# Reading the interface between a minibinder and a DUF5753 protein

The starting design is a 94-residue minibinder whose three helices lie against loops and a helical stretch of its target, a DUF5753 domain-containing protein from the Terrabacteria group. All structures and binding changes described here are computed, not measured.

Target sequence: MASLSSLFVAGPGGVMTDEVGVVTGDLELCTELSDDGKLRASVRYEGAEEWYAITGAACSLADPRDHEPVHSLLLALLNRPDG

Starting design: SKEEKKKKREAWREWAELLAEALELVLELRRKKNIDELSDEDVEELKDDFREVLKKMMKVWAIISGDENYEDHMEEVEEEAMEAINEILENRKS

This is the structural model for those sequences.
């Protein structure tokens, strides 16, 4: 299991999660790549303990080298400071 | 408003579907590694398809965020996303 994490600011509409719906503000993105190639993306409020799964972001990687660029792609799509 | 909240929920559902589509678009070519080499035309077709998905995502984002000037953000998002896509494509070389 490998993981990457980055801080970001959700846009004015926030980020939709499976567990609690929309979260907003200063968040942390974590992507975890399992040995079977499944990638899961979660967010939490910065400094909090609870993680929530980002709706629609699960995928499978045939090559673990793609973990970092997929993490960056998710950040590009989610990171909307100012809102 | 109740109607505004319903519209945002429907937009978020569409956003999630588009996000999944964008990820599958980029990663599906990697799963077909038994193809000796992607041609330049294959790469450009992928990038064009991704741009269309991204355009739809930004329109949905405008609904979610209430930001009618979503086009101001499009170029920046596309540039950052294309950098990630290029790295994925480069990984197939090694």
């Amino acid at each position: 299991m490998a993981s990457l994490s980055s801080l970001f600011v959700a846009g004015p509409g926030g980020v939709m999660t499976d567990e609690v719906g929309v979260v907003t503000g200063d968040l942390e993105l974590c992507t975890e790549l399992s040995d079977d190639g499944k990638l899961r993306a979660s967010v939490r409020y910065e400094g909090a303990e609870e993680w929530y799964a980002i709706t629609g972001a699960a995928c499978s990687l045939a090559d673990p080298r793609d973990h970092e660029p997929v993490h960056s792609l998710l950040l590009a799509l989610l990171n909307r400071p100012d809102g | 408003s109740k109607e505004e909240k319903k519209k945002k929920r429907e937009a978020w559902r569409e956003w999630a579907e588009l996000l999944a589509e964008a990820l599958e678009l980029v990663l599906e070519l990697r799963r077909k590694k038994n193809i000796d080499e992607l041609s330049d035309e294959d790469v450009e077709e992928l990038k064009d398809d991704f741009r269309e998905v991204l355009k739809k995502m930004m329109k949905v984002w405008a609904i979610i965020s209430g930001d009618e000037n979503y086009e101001d953000h499009m170029e920046e998002v596309e540039e950052e996303a294309m950098e990630a896509i290029n790295e994925i494509l480069e990984n197939r070389k090694s």

On binder helix 1, Trp12 rests against a glycine-rich target loop. Binder Ala16, Leu19, Leu23 and Leu27 follow the target from Thr55 to Leu61, and binder Arg30 forms salt bridges with target Asp63 and Asp66. Helix 2 touches target Leu73, Leu77, Arg80 and the glycine-rich loop, while helix 3 runs beside target Arg65 to Leu73.

Each trial makes substitutions in the parent, the best binder design up to that point.

## Helix 1 and the end of helix 3

Trial 1. Binder Leu19 lies against target Gly56, Ala57 and Leu74. What happens with arginine in place of Leu19?

Result: Computed binding goes down sharply, and the parent stays. No reliable pose emerges. A likely reason is that this nonpolar patch offers nothing to balance a buried charge.

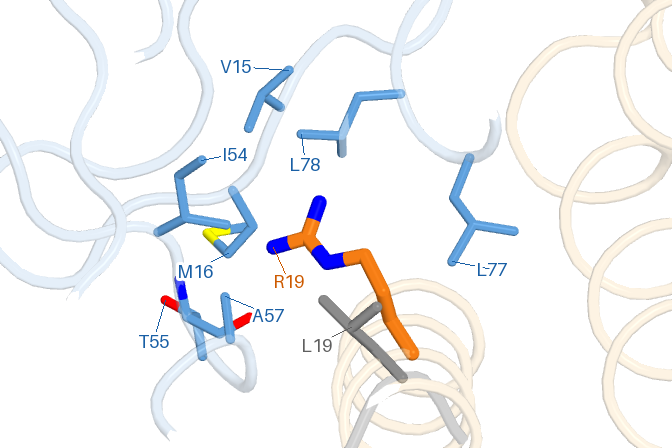
Arginine (orange) in place of Leu19 (gray), with the variant overlaid on the parent's pose near target Ala57, Leu77 and Leu78 (blue). Each close-up shows one of several predicted models, with close polar atoms joined by dashes; some don't hold up in repeat predictions, and the text doesn't count them.

Trial 2. Beside Leu19 and its nonpolar patch, binder Ala20 grazes target Gly56, while binder Asn91 hydrogen-bonds to target Arg65 and Asp66. What follows from phenylalanine in place of Leu19, arginine in place of Ala20 and leucine in place of Asn91?

Result: Computed binding goes down, so the set is dropped. Phe19 meets target Ala57, Leu74 and Leu77, and Arg20 only skims target Gly56. Leu91 touches target Arg65 without the hydrogen bonds. Their loss may matter, but no substitution is isolated.

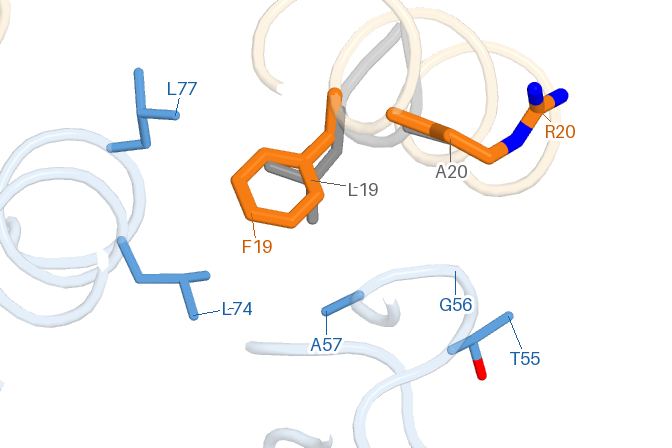
Phenylalanine in place of Leu19 and arginine in place of Ala20, with target Gly56, Ala57, Leu74 and Leu77.

Trial 3. Binder Glu87 rests on target Pro69, close to target Glu68. How does histidine in place of Glu87 fare?

Result: Computed binding goes up, and His87 is carried forward. It keeps the contact with target Pro69. Being mostly neutral, histidine probably relieves repulsion between the two glutamates.

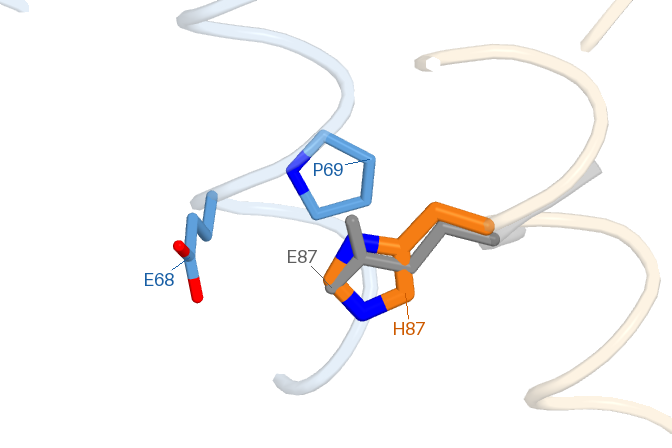
Histidine in place of Glu87, beside target Glu68 and Pro69.

Trial 4. Binder Leu27 contacts target Cys59 and Leu61. What does valine in place of Leu27 do?

Result: Computed binding is essentially unchanged, and the parent keeps leucine. Valine reaches the same partners, suggesting that a smaller nonpolar side chain suffices here.

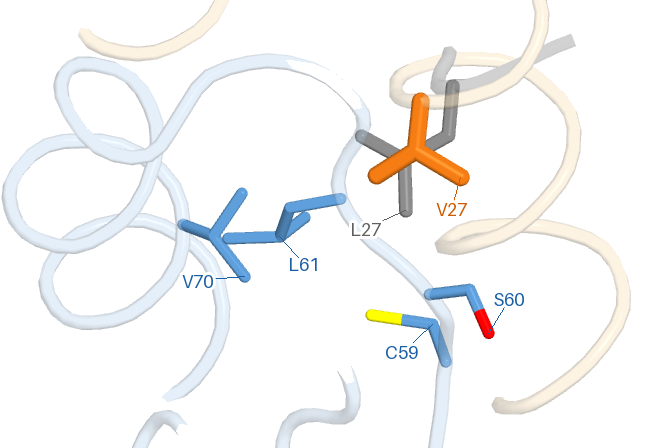
Valine in place of Leu27, near target Cys59 and Leu61.

## The central surface and its rim

Trial 5. Binder Leu23 sits on target Ala57, Cys59 and Leu74. Binder Ala81 grazes target Leu73 and Ala76, and binder Ile88 meets target Asp66 and Pro69. What comes of phenylalanine in place of Leu23, valine in place of Ala81 and methionine in place of Ile88?

Result: The combination lowers computed binding and is discarded. Phe23 adds target Ala58 and Val70, Val81 settles against target Leu73, and Met88 adds target Val70. Binder Arg30, however, loses its salt bridge to target Asp63. The combined bulk may shift the fit.

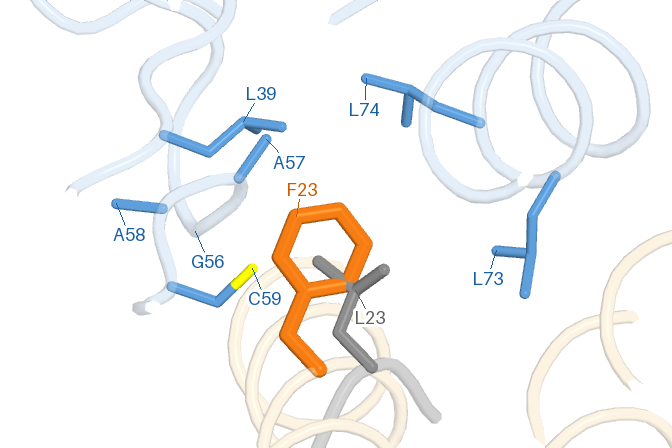
Phenylalanine in place of Leu23, among target Ala57, Ala58, Cys59 and Leu74.

Trial 6. Binder Ala20 only brushes target Gly56. What is the effect of glutamate in place of Ala20?

Result: Computed binding holds about level, and the parent stands. Glu20 lies against target Gly56, and binder Arg92 gains a salt bridge to target Asp66, without evident net benefit.

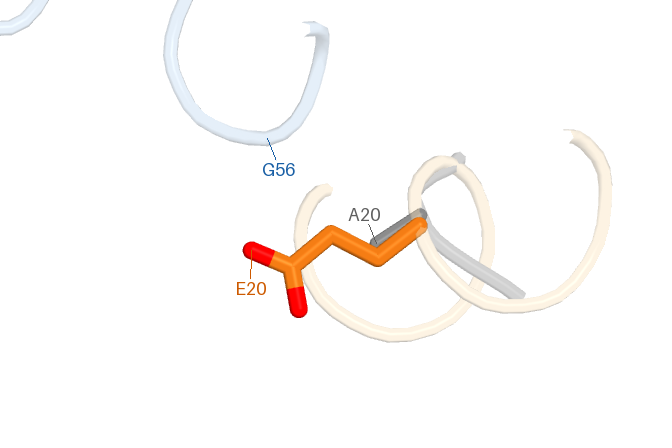
Glutamate in place of Ala20, beside target Gly56.

Trial 7. Binder Leu19 contacts target Gly56 and Ala57, and binder Phe50 contacts target Leu73. Binder Val77 skims target Ala76, Leu77 and Pro81. What happens with arginine in place of Leu19, alanine in place of Phe50 and leucine in place of Val77?

Result: Computed binding falls steeply, no dependable pose is found, and nothing is kept. Arg19 alone has a similar effect in trial 1, so it could mask whatever the other substitutions do.

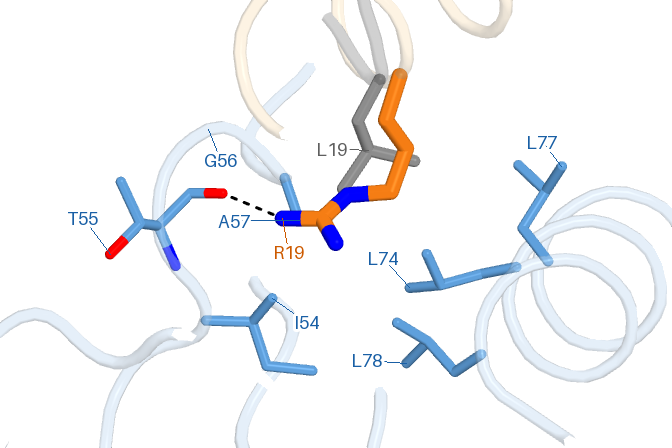
Arginine in place of Leu19, near target Gly56, Ala57 and Leu74.

Trial 8. Binder Leu54 has only a glancing contact with target Leu77. How does tyrosine in place of Leu54 perform?

Result: There is a large drop in computed binding, and leucine stays. Tyr54 rests on target Leu77 and binder Val77 reaches target Pro81, while binder Arg30 loses packing against target Asp63. These changes hardly explain the drop; the ring may disturb the binder's own core.

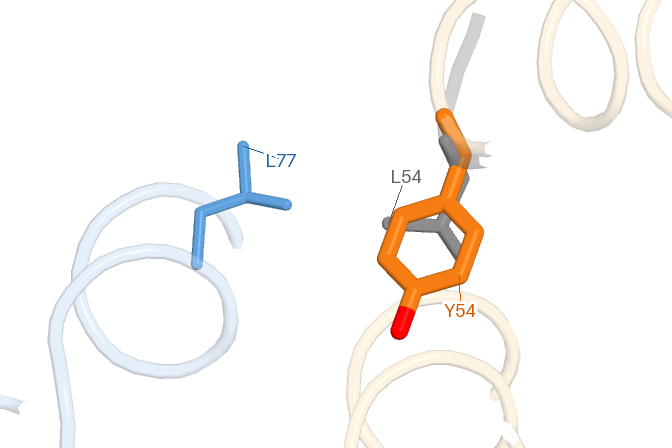
Tyrosine in place of Leu54, beside target Leu77.

Trial 9. Binder Ala20 still just reaches target Gly56. What does valine in place of Ala20 do?

Result: Computed binding goes down, and the parent is retained. Val20 contacts target Gly56, binder Met58 meets target Arg80, and binder Arg30 is no longer near target Arg65. None of this explains the decline. Valine, branched next to the backbone, may suit this helix less than alanine or glutamate.

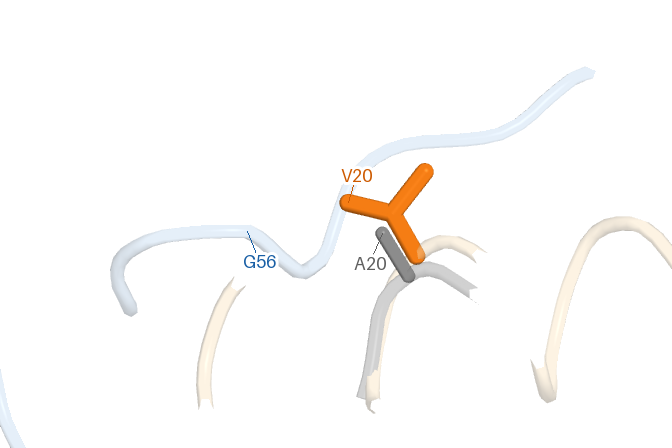
Valine in place of Ala20, beside target Gly56.

## Contacts with the target's loops and helix

Trial 10. Binder Ala16, Phe50 and Ile64 touch target Thr55, Leu73 and Gly13, respectively. What follows from lysine in place of Ala16, lysine in place of Phe50 and leucine in place of Ile64?

Result: Computed binding goes far down, and the set is rejected. The binder cannot be placed with confidence. Putting charges at packing positions is a plausible cause, though the individual effects are unknown.

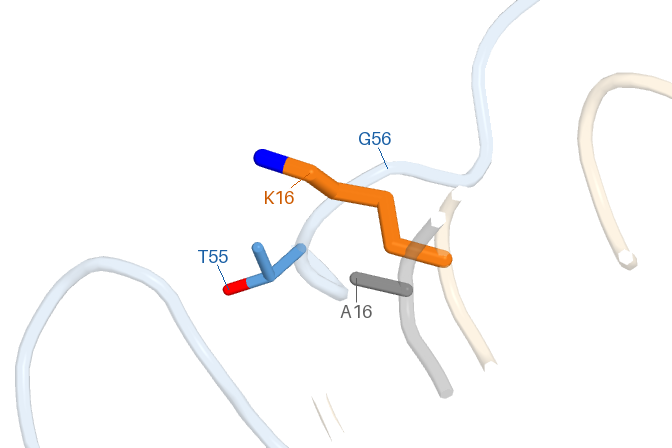
Lysine in place of Ala16, near target Thr55 and Gly56.

Trial 11. Binder Ile88 lies against target Asp66 and Pro69. What happens with asparagine in place of Ile88?

Result: Computed binding declines, so isoleucine remains. Asn88 retains only target Pro69. Among other shifts, the salt bridge to target Asp63 passes from binder Arg30 to Arg92, and binder Leu23 leaves target Ala57. Isoleucine's nonpolar shape may help seat this end of the binder.

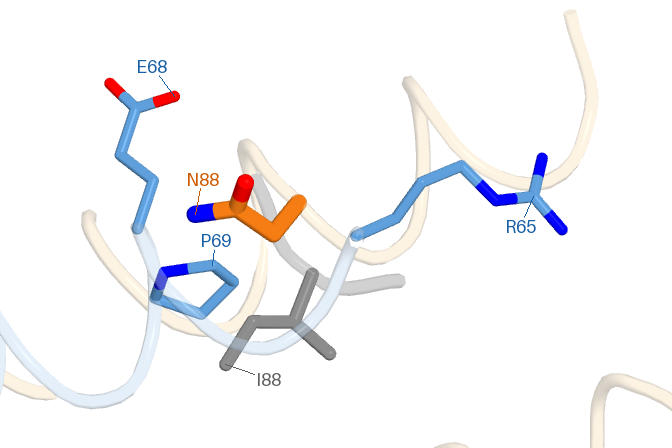
Asparagine in place of Ile88, with the parent overlaid on the new pose near target Arg65, Glu68 and Pro69.

Trial 12. Binder Trp12 covers target Gly13 through Met16, plus Val22. Binder Leu23 meets target Ala57, Cys59 and Leu74, and binder Ala84 meets target Pro69, Ser72 and Leu73. What comes of threonine in place of Trp12, tyrosine in place of Leu23 and methionine in place of Ala84?

Result: Together they send computed binding sharply down and are dropped. No trustworthy pose remains. Losing tryptophan's broad surface, crowding the other sites, or both could be responsible.

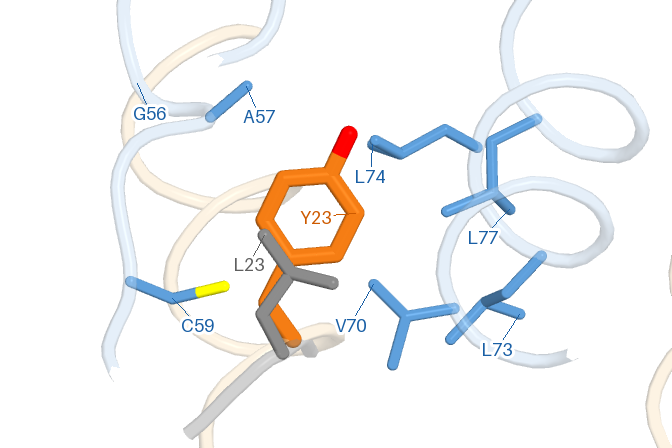
Tyrosine in place of Leu23, with the variant overlaid on the parent's pose near target Ala57, Cys59 and Leu74.

Trial 13. Binder Trp61 rests against target Gly11 and Pro12. How does glutamate in place of Trp61 fare?

Result: Computed binding goes up, and Glu61 joins His87 in the parent. Glu61 forms a salt bridge with target Arg80, and binder His73 gains a hydrogen bond to the backbone of target Gly83. These polar pairings appear to outweigh the ring's loop contacts.

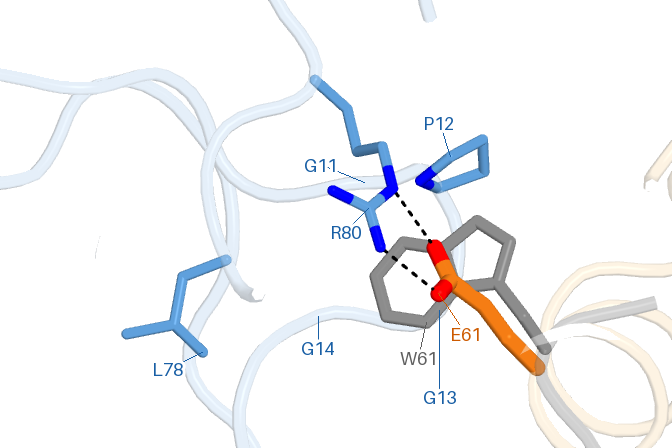
Glutamate in place of Trp61, with target Gly11, Pro12 and Arg80.

## Around target Gly56, Cys59 and Leu77

Trial 14. Binder Leu23 touches target Ala57, Cys59 and Leu74. Binder Arg30 pairs with target Asp63 and Asp66, and binder Ala84 sits on target Ser72 and Leu73. What happens with methionine in place of Leu23, lysine in place of Arg30 and tyrosine in place of Ala84?

Result: Computed binding drops a long way, leaving the parent unchanged. Met23 trades target Ala57 for Val70, and Lys30 touches target Asp66 and Pro69 without salt bridges. Tyr84 keeps only target Ser72, and binder His87 leaves target Pro69. Lost charge pairing and added bulk may both contribute.

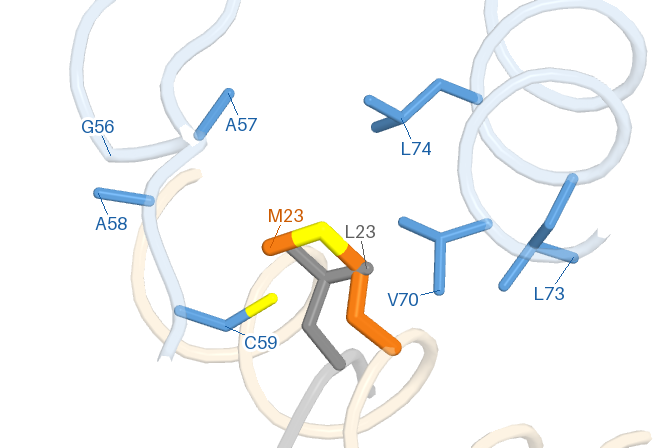
Methionine in place of Leu23, among target Ala57, Cys59, Val70 and Leu74.

Trial 15. Binder Leu27 lies on target Cys59 and Leu61. What is the effect of asparagine in place of Leu27?

Result: Computed binding goes down, and leucine is kept. Asn27 exchanges those contacts for a hydrogen bond to the backbone of target Ser60, and binder Leu23 loses target Leu74. Since valine is tolerated, nonpolar character seems to matter more than length.

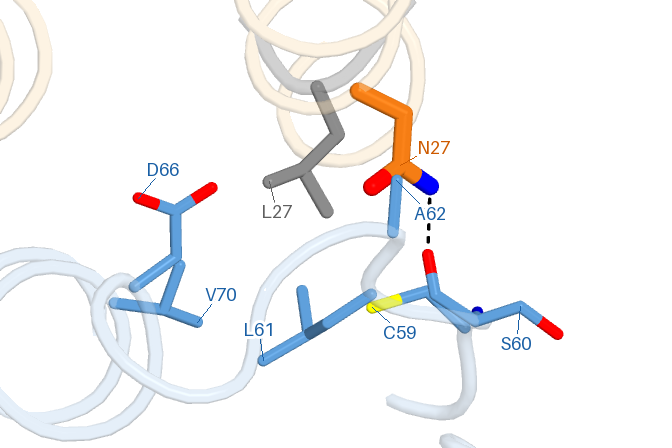
Asparagine in place of Leu27, near target Cys59, Ser60 and Leu61.

Trial 16. Binder Leu54 lightly brushes target Leu77. What does glycine in place of Leu54 do?

Result: Computed binding goes down steeply, and the parent stays. Gly54 has no lasting target contact. With tyrosine also costly, the likely explanation is that leucine's size supports the binder's own helical bundle.

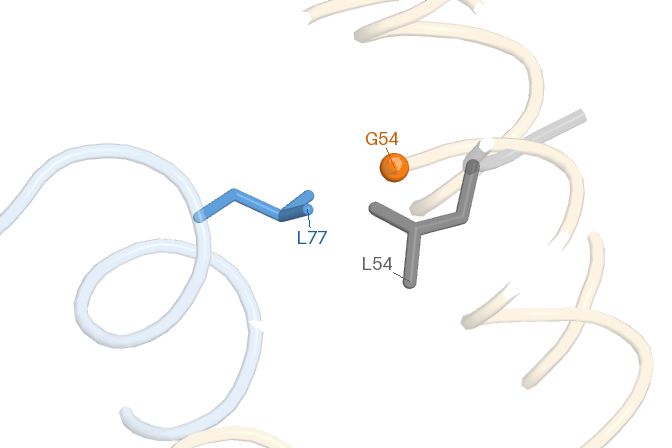
Glycine in place of Leu54, near target Leu77.

Trial 17. Binder Ala20 grazes target Gly56, binder Val53 has no consistent target contact, and binder Glu80 rests on target Ala76. What follows from glutamate in place of Ala20, isoleucine in place of Val53 and lysine in place of Glu80?

Result: Computed binding goes up, and all three are kept. Glu20 contacts target Gly56, Ile53 stays off the interface, and Lys80 only skims target Ala76. Binder Ala84 regains target Pro69. Glu20 alone makes little difference on an earlier parent, so the others may contribute, but the contacts give no clear cause.

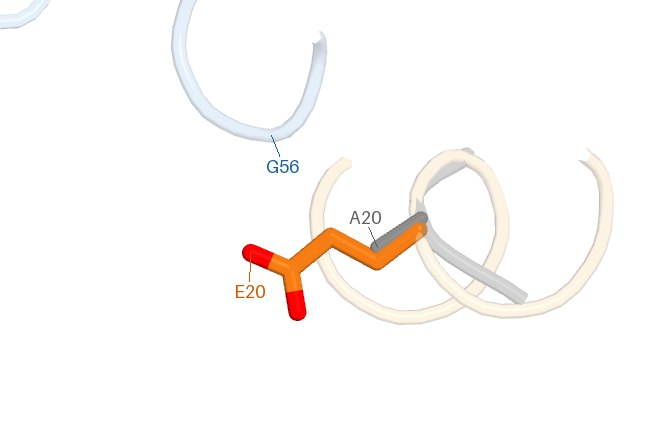
Glutamate in place of Ala20, next to target Gly56.

## The whole interface

The best design is the product of trial 17, carrying Glu20, Ile53, Glu61, Lys80 and His87. Its computed binding is far above that of the starting design, and its interface is predicted with confidence.

Final design: SKEEKKKKREAWREWAELLEEALELVLELRRKKNIDELSDEDVEELKDDFREILKKMMKVEAIISGDENYEDHMEEVEEKAMEAINHILENRKS

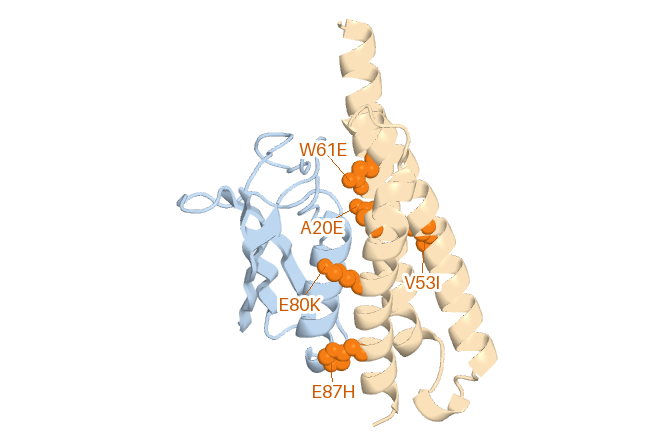
The final complex, with the target pale blue, the binder pale orange and side chains that differ from the start as orange spheres.

The predictions favor a nonpolar stripe on binder helix 1: leucines at 19 and 23 against target Gly56 to Cys59 and Leu74, and leucine or valine at 27 against target Cys59 and Leu61. They also favor binder Ile88 against target Pro69, and binder Leu54, probably for internal support. Binder Trp12, Ala16, Phe50 and Ala84 supply further packing, although they are changed only in combinations.

Around this center, the predictions favor matching the target's charges, with glutamate at binder position 61 facing target Arg80 and histidine at 87 near target Glu68. Binder Arg30 and Asn91 provide polar links to target Asp63, Arg65 and Asp66, though their separate contributions are untested.

The predictions disfavor arginine at binder position 19, asparagine at 27 or 88, valine at 20, and tyrosine or glycine at 54. Combinations that enlarge 23 and 84 or put lysine at 16 and 50 also lower computed binding. An added contact does not by itself raise computed binding, so each side chain must be judged by its fit with both the target and the rest of the binder.